Mutations in a minibinder against a cystatin domain-containing protein from unclassified Klosneuvirinae

The target is a cystatin domain-containing protein from unclassified Klosneuvirinae, and the binder is a 92-residue minibinder.

Target sequence: MVGGYSEFAAPDEAANKVLTDNYAAVHAVKGLEDLSLETLLTKYRYARQVVAGLNYKFHITATDGKYEVVIWQKLDSTYSFTYAKKLD

Starting binder sequence: SNLAKAIEIYESLMNYGMSDEFEKLSHEEALQIASGNLNKFSEYMEHMEFSKKELKELKKLQRKLKKVLKKLKKKPKKKEWKKIFKDIKNEN

In silico complex, binder last:
């Protein structure tokens, strides 16, 4: 799978760290304000792709539906919160 | 702004290609990253709102990422990799 996303997987330690490190940004998304970190870490699946770093795509189940959140883990150990979008 | 962030993404992706760390990769790894970079930039263009003028500018950057991928598929010598990224980034 060249340049594409992996299959969506259940939560794991690496993805939990990405969400934990970016919780302030995730929590600020309209529609995700009610999700505690503890709940968030149980309510997602994710895929990732190799770029200059790792590009994480999260599908988060909230009360009003699912959200797609993309967080780029850069090679310098910083993050870019790329976008959030409500799925249909 | 969405445009400023798109440009930041592009700059970061291209600058990594000019790094010593990238030059240490295998050819297969370099292709995987170049393809992923193109897909990431294209995804951002698709999912965020831009004016027609802004999209015209971003399509130029997207073409540069495509060109890098095409050049790397030709299996250039590693010492040419930085020049490929640099020359393409500096094109008008």
């Amino acid at each position: 799978m060249v340049g594409g996303y992996s299959e969506f997987a259940a939560p794991d330690e690496a993805a939990n760290k990405v969400l934990t490190d970016n919780y302030a940004a995730v929590h600020a998304v309209k529609g995700l304000e009610d999700l505690s970190l503890e709940t968030l870490l149980t309510k997602y699946r994710y895929a990732r792709q190799v770029v200059a770093g790792l590009n994480y795509k999260f599908h988060i189940t909230a009360t009003d539906g699912k959200y797609e959140v993309v967080i780029w883990q850069k090679l310098d150990s910083t993050y870019s919160f790329t976008y959030a979008k409500k799925l249909d | 702004s969405n445009l400023a962030k798109a440009i930041e993404i592009y700059e970061s992706l291209m600058n990594y290609g000019m790094s010593d760390e990238f030059e240490k990769l295998s050819h297969e790894e370099a292709l995987q990253i170049a393809s992923g970079n193109l897909n990431k930039f294209s995804e951002y263009m698709e999912h965020m709102e831009f004016s027609k003028k802004e999209l015209k500018e971003l399509k130029k950057l997207q073409r540069k990422l495509k060109k890098v991928l095409k050049k790397l598929k030709k299996k250039p010598k590693k010492k040419e990799w930085k020049k490929i990224f640099k020359d393409i980034k500096n094109e008008n």

Every structure and every binding result described here was computed from models of the two proteins together; none was measured in a laboratory.

Step 1 was I9->L, in the binder's first helix. In the starting design, I9 sat at the edge of the contact area, only lightly touching the target's W72 and T82. The predicted binding call for I9->L against the target was no change, so I9 stayed in the parent sequence. The new leucine did pack against W72, but contacts were lost nearby: binder K5 no longer hydrogen-bonded to the backbone of target F81 or packed on T82, and binder S12 came away from W72. The gain and the losses may simply have offset each other.

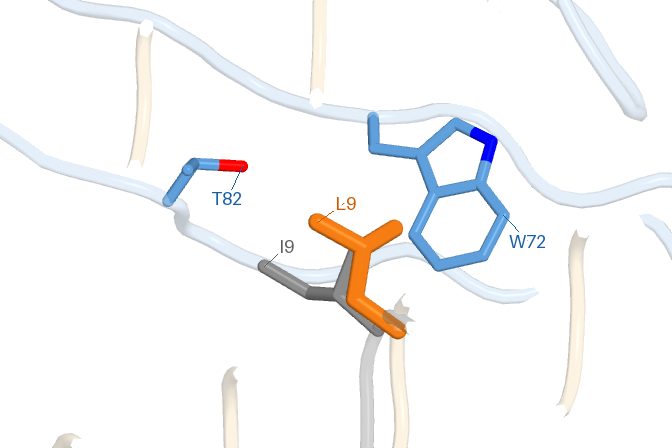
Modelled close-up of I9->L, with the old side chain in gray, the new one in orange and target residues W72 and T82 in blue. Here and below, any dashes link polar atoms that lie close in one sampled model; the text goes by what most predictions agree on, which may be fewer bonds.

Step 2 was Y44->E, in the third helix, where the binder's tyrosine packed on the target's T82. The affinity predicted for Y44->E trailed that of the parent sequence by a plain margin, and Y44 was kept. The glutamate still reached T82, both packing on it and hydrogen-bonding to it. Around it, however, K40 lost its hydrogen bond to T82, H47 lost its hydrogen bond to K85, and M48 no longer packed on Y83. The swap gave up a large aromatic side chain for a smaller, charged one, which is a likely reason for the weaker prediction.

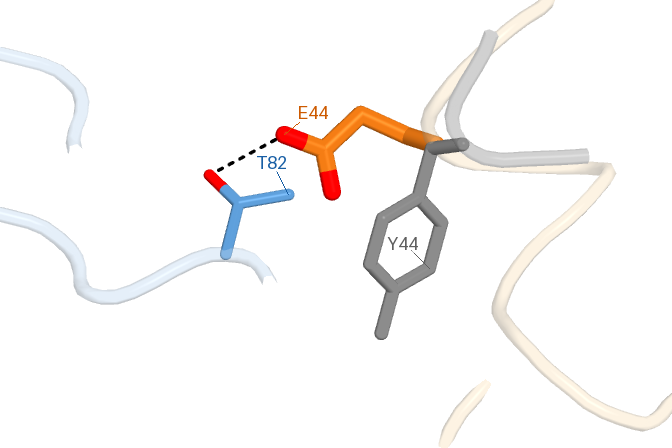
Modelled close-up of Y44->E beside target residue T82.

Step 3 was N39->A, also in the third helix. The asparagine's side chain hydrogen-bonded to the backbone of G3, in a loop near the start of the target. The N39->A variant's predicted binding to the target paralleled that of the parent sequence, which went forward unchanged. Alanine cannot make that hydrogen bond, and it was left with only light contact to G3 and Q49. The bond therefore seems to contribute little to the predicted affinity.

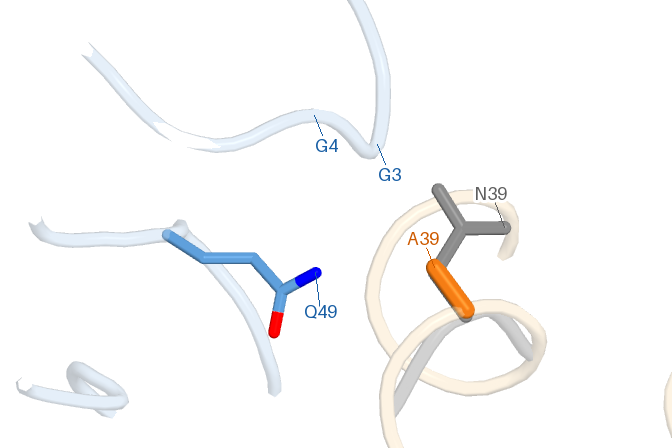
Modelled close-up of N39->A with target residues G3, G4 and Q49.

Step 4 was K40->P, in the middle of the same helix. K40 was among the busiest residues of the binder: it packed on the target's V51, N55 and W72, and hydrogen-bonded to N55 and T82. For K40->P, the predicted outcome was a large loss of affinity, and the lysine stayed. The model could not place the proline reliably against the target. Proline lacks the long, charged side chain that made those contacts and also tends to disrupt helices, so a loss is what its chemistry would suggest.

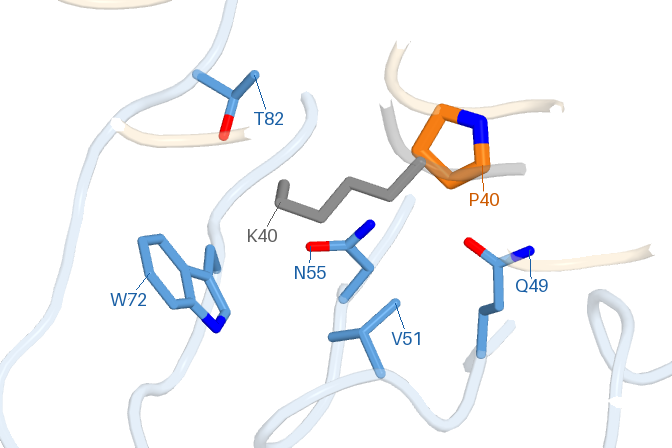
Modelled close-up of K40->P with target residues Q49, V51, N55, W72 and T82.

Step 5 was I33->D, one of the earlier positions in the third helix. The isoleucine packed on V51, a nonpolar residue in a target loop. With I33->D made, the binder was predicted to grip the target more loosely than the parent sequence did, by a plain margin, so I33 was retained. The aspartate had no dependable position in the model. A likely reason is that its negative charge is a poor match for nonpolar V51.

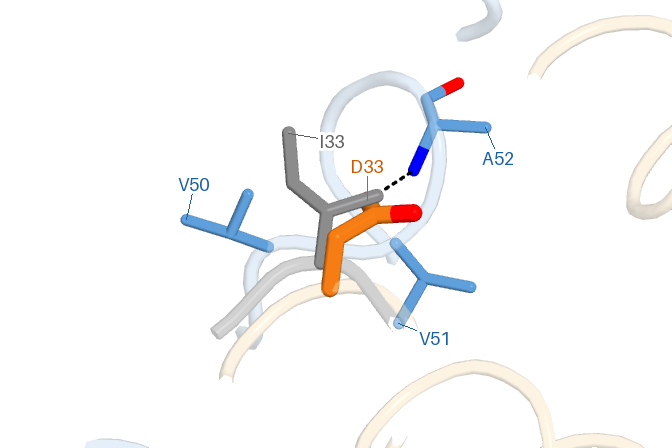
Modelled close-up of I33->D with target residues V50, V51 and A52.

Step 6 was M48->Q, in the loop just after the third helix. Here the binder's methionine packed on the target's Y83. The binding call for M48->Q was predicted to be no change, and the parent sequence kept its methionine. The glutamine packed on Y83 as well. The two side chains are similar in length, which may be why one could stand in for the other.

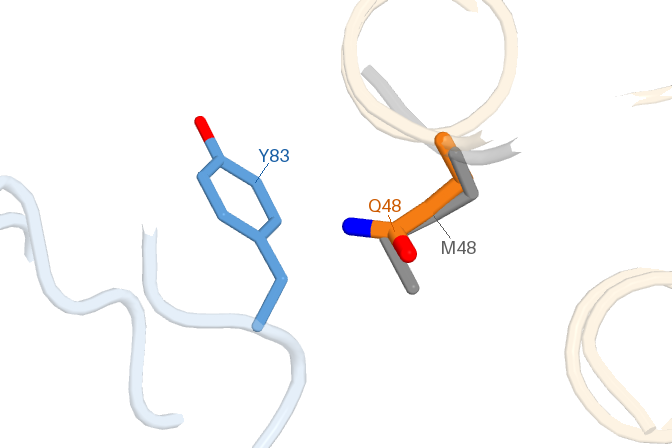
Modelled close-up of M48->Q beside target residue Y83.

Step 7 went back to position 40 with K40->I. The parent sequence still had its lysine there, packing on V51, N55 and W72 and hydrogen-bonding to N55 and T82. The predicted affinity conferred by K40->I plainly trailed that of the parent sequence, and K40 was kept again. The isoleucine's placement was uncertain in the model. It is nonpolar enough to sit near V51 and W72, but its side chain cannot form hydrogen bonds to N55 and T82, and that is the probable cost.

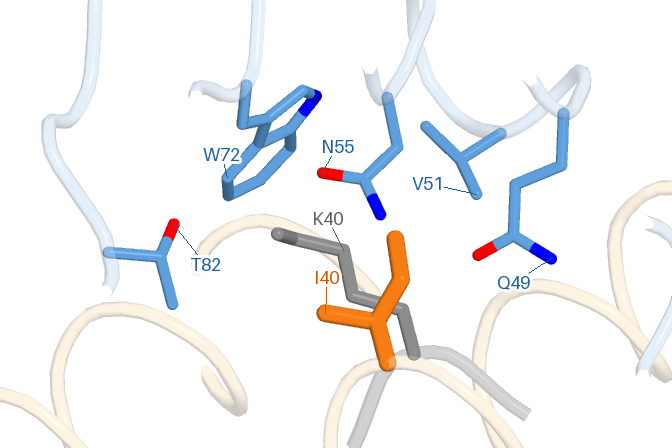
Modelled close-up of K40->I with target residues Q49, V51, N55, W72 and T82.

Step 8 was E8->L, in the first helix. The binder's glutamate formed a salt bridge with the target's K74, pairing a negative charge with a positive one. The E8->L variant's predicted binding to the target underperformed the parent sequence by a plain margin, so E8 remained. The leucine made no lasting contact with the target. Having no charge, it could not replace the salt bridge, which probably accounts for at least part of the loss.

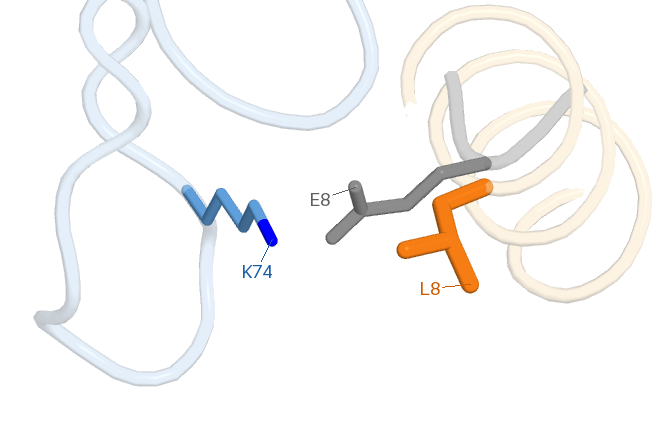
Modelled close-up of E8->L beside target residue K74.

Step 9 was L65->M, in the fourth helix. This leucine lay away from the interface and had no steady contact with the target. For L65->M, the predicted outcome was a plain gain of affinity, and M65 became part of the parent sequence. The methionine did not touch the target either, so the contacts do not explain the gain. An indirect effect through the binder's own packing is possible, but nothing in the interface shows it.

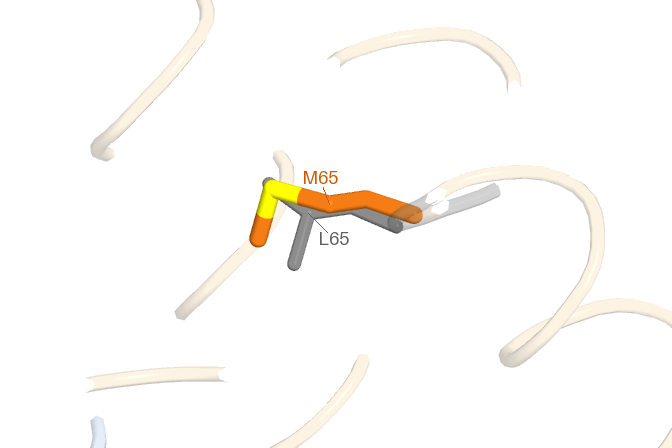
Modelled close-up of L65->M, where no target residue is close enough to be drawn.

Step 10 was L13->R, made in the parent sequence that now carried M65. L13 is in the first helix, where it packed on the target's W72. Once L13->R was made, the binder was predicted to grip the target much more loosely than the parent sequence did, and L13 was restored. The arginine could not be placed with any certainty. Its positive charge is probably unwelcome in this spot, beside a large aromatic ring and close to nonpolar A52.

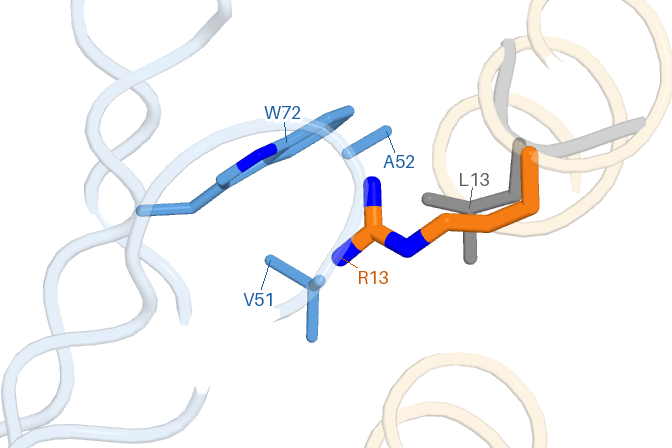
Modelled close-up of L13->R with target residues V51, A52 and W72.

Step 11 was L13->I, at the same position and again replacing the leucine that packed on W72. The predicted binding call for L13->I against the target was a large loss, so the parent sequence stayed as it was. The isoleucine had no steady contact with the target, although binder E8 now formed a salt bridge with K74. Leucine and isoleucine are equally nonpolar and differ mainly in shape. Losing the contact with W72 may have mattered, but the contacts do not readily explain so large a drop.

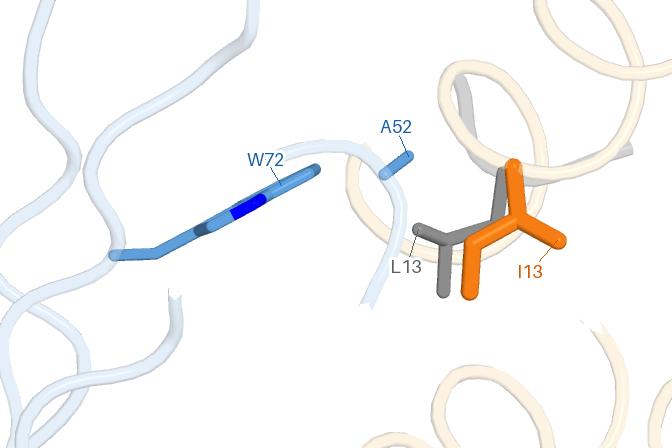
Modelled close-up of L13->I with target residues A52 and W72.

Step 12 was Y44->E once more, this time with M65 in the parent sequence. As before, the tyrosine packed on the target's T82. The affinity predicted for Y44->E trailed that of the parent sequence by a large margin, and the tyrosine was kept. This time the glutamate had no well-defined position, whereas earlier it had been modelled in contact with T82. The direction matched the first attempt, and the loss of the aromatic side chain remains the likeliest reason, though it does not explain why the drop was larger here.

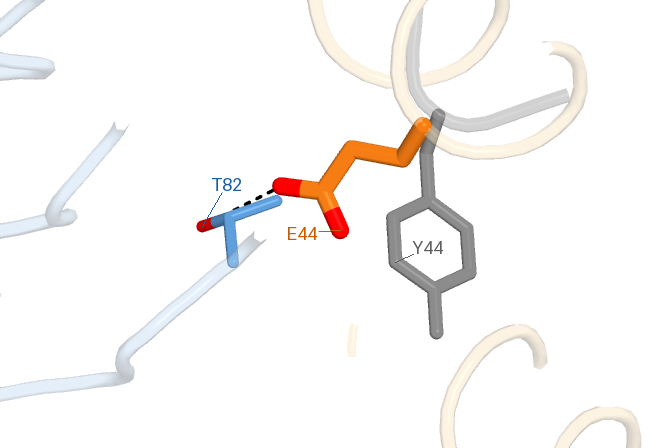
Modelled close-up of Y44->E, made alongside M65, beside target residue T82.

Step 13 was S35->A, in the third helix, facing the loop near the start of the target. The serine made only slight contact with V2 and G3. The S35->A variant's predicted binding to the target outperformed the parent sequence by a large margin, so A35 joined M65 in the parent sequence. The alanine packed on V2. Removing the serine's polar hydroxyl group leaves a small nonpolar side chain, which probably suits nonpolar V2 better.

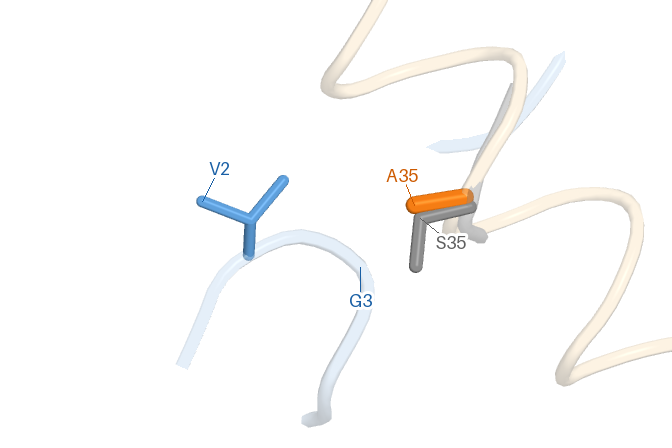
Modelled close-up of S35->A with target residues V2 and G3.

Step 14 was Q32->A, nearby in the same helix, on the parent sequence with M65 and A35. The binder's glutamine packed on the target's V50. For Q32->A, the predicted outcome was a large loss of affinity, and Q32 was kept. The alanine made only faint contacts, spread over M1, V2, G3 and V50. It is much shorter than glutamine, so it probably could not fill the space against V50.

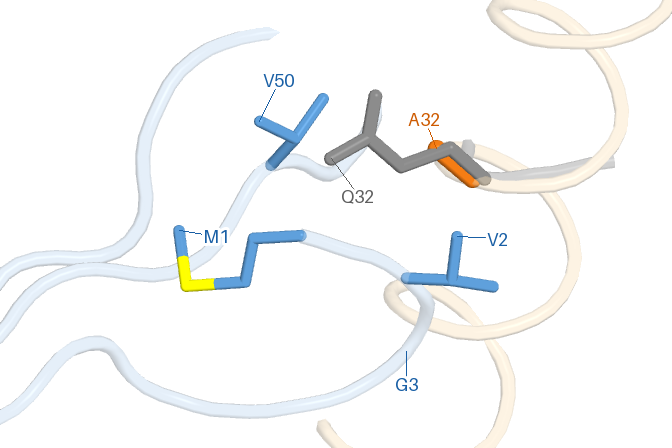
Modelled close-up of Q32->A with target residues M1, V2, G3 and V50.

Step 15 was H47->G, near the end of the third helix. The histidine packed on the target's Y83 and K85 and also hydrogen-bonded to K85. With H47->G in place, the binder was predicted to grip the target far more loosely than the parent sequence did, so the histidine stayed. Glycine has no side chain to make those contacts, and the model showed none that lasted. Binder K5, in the first helix, also stopped packing on T82. The missing side chain is the most direct explanation.

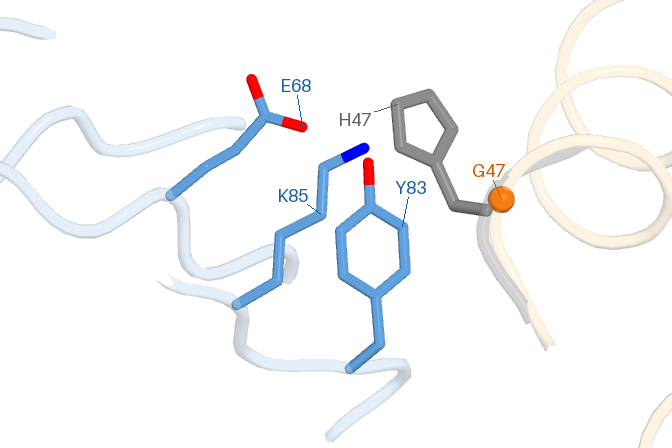
Modelled close-up of H47->G with target residues E68, Y83 and K85.

Step 16 was S12->R, in the first helix, where the binder's small serine packed on the target's W72. The binding call for S12->R was predicted to be no change, and S12 remained in the parent sequence. The longer arginine packed on both W72 and K74, but it also brought its positive charge close to the positive charge of K74. Extra contact and repulsion between like charges may have roughly cancelled out.

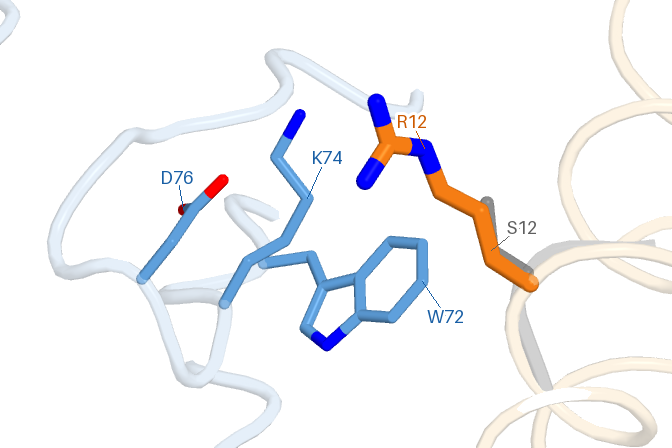
Modelled close-up of S12->R with target residues W72, K74 and D76.

Step 17 was G36->L, in the third helix next to A35. The glycine lay close to the target, with light contacts to G3, Q49, V50 and V51. The predicted affinity conferred by G36->L fell far short of that of the parent sequence, so the glycine was retained. The leucine had no settled position in the model. Glycine is the smallest residue and leucine is bulky, so there was probably too little room for it this close to the target.

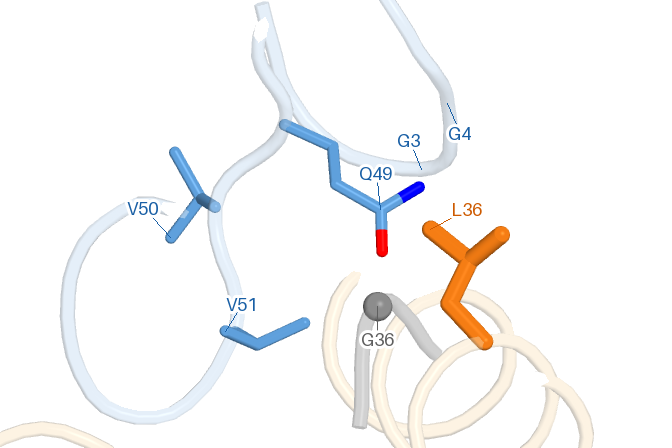
Modelled close-up of G36->L with target residues G3, G4, Q49, V50 and V51.

Step 18 was L13->Q, at a position already tried twice, now with both M65 and A35 in place. The parent's leucine still packed on W72. The L13->Q variant's predicted binding to the target outperformed the parent sequence by a plain margin, and Q13 was carried forward. The glutamine had no steady contact of its own. Instead, binder E8 packed on W72 and formed a salt bridge with K74, while K5 stopped packing on T82. The stronger role of E8 may account for the gain, but that is uncertain, since the same salt bridge had also appeared with L13->I.

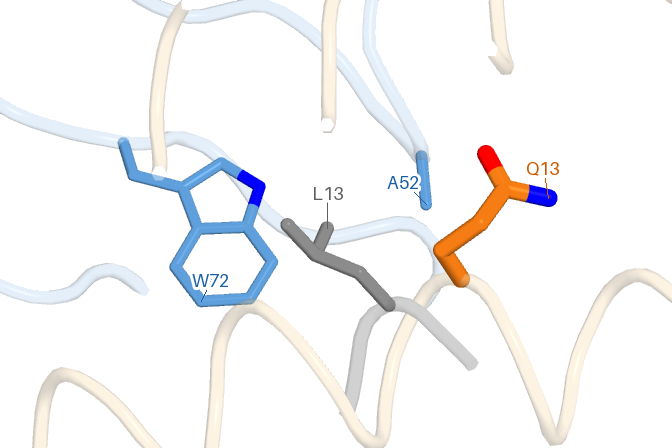
Modelled close-up of L13->Q with target residues A52 and W72.

The best design overall was therefore the starting sequence with L13->Q/S35->A/L65->M, and its predicted affinity was far better than that of the start.

Final binder sequence: SNLAKAIEIYESQMNYGMSDEFEKLSHEEALQIAAGNLNKFSEYMEHMEFSKKELKELKKLQRKMKKVLKKLKKKPKKKEWKKIFKDIKNEN

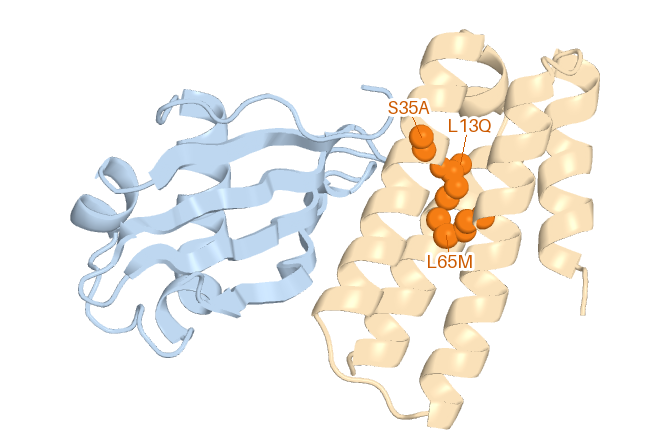
The whole modelled complex of the final design, with the target in pale blue, the binder in pale orange and the side chains that differ from the start as orange spheres.

What do the predictions favor for this target? Mostly, a third helix that keeps its key side chains. At position 40 they favor lysine, which can lie along V51, N55 and W72 while hydrogen-bonding to N55 and T82; both replacements tried there lost affinity. Position 44 favors an aromatic tyrosine against T82 over glutamate, a result seen twice. Position 47 favors histidine, which reaches Y83 and K85, and position 32 favors a side chain long enough to cover V50. Position 33 calls for a nonpolar residue against V51, and aspartate there is best avoided.

Where the third helix runs closest to the target, small residues do better. Alanine at 35 suits V2, and glycine at 36 should not be exchanged for something as bulky as leucine. In the first helix, an acidic residue at 8 is favored as a partner for K74.

Position 13 needs more caution. Glutamine was favored there, but only with A35 already present, while arginine and isoleucine were tried without A35 and did badly. The safest reading is to avoid a positive charge there, without assuming that any polar residue will do. The gain from methionine at 65, away from the interface, is also unexplained by contacts.

Other positions look more forgiving, at least for the single change tried at each: 9, 12, 39 and 48 all tolerated one with no predicted change. Binder E43, which pairs with K57 and hydrogen-bonds to Y5 in the final model, was never varied, so its importance is still an open question.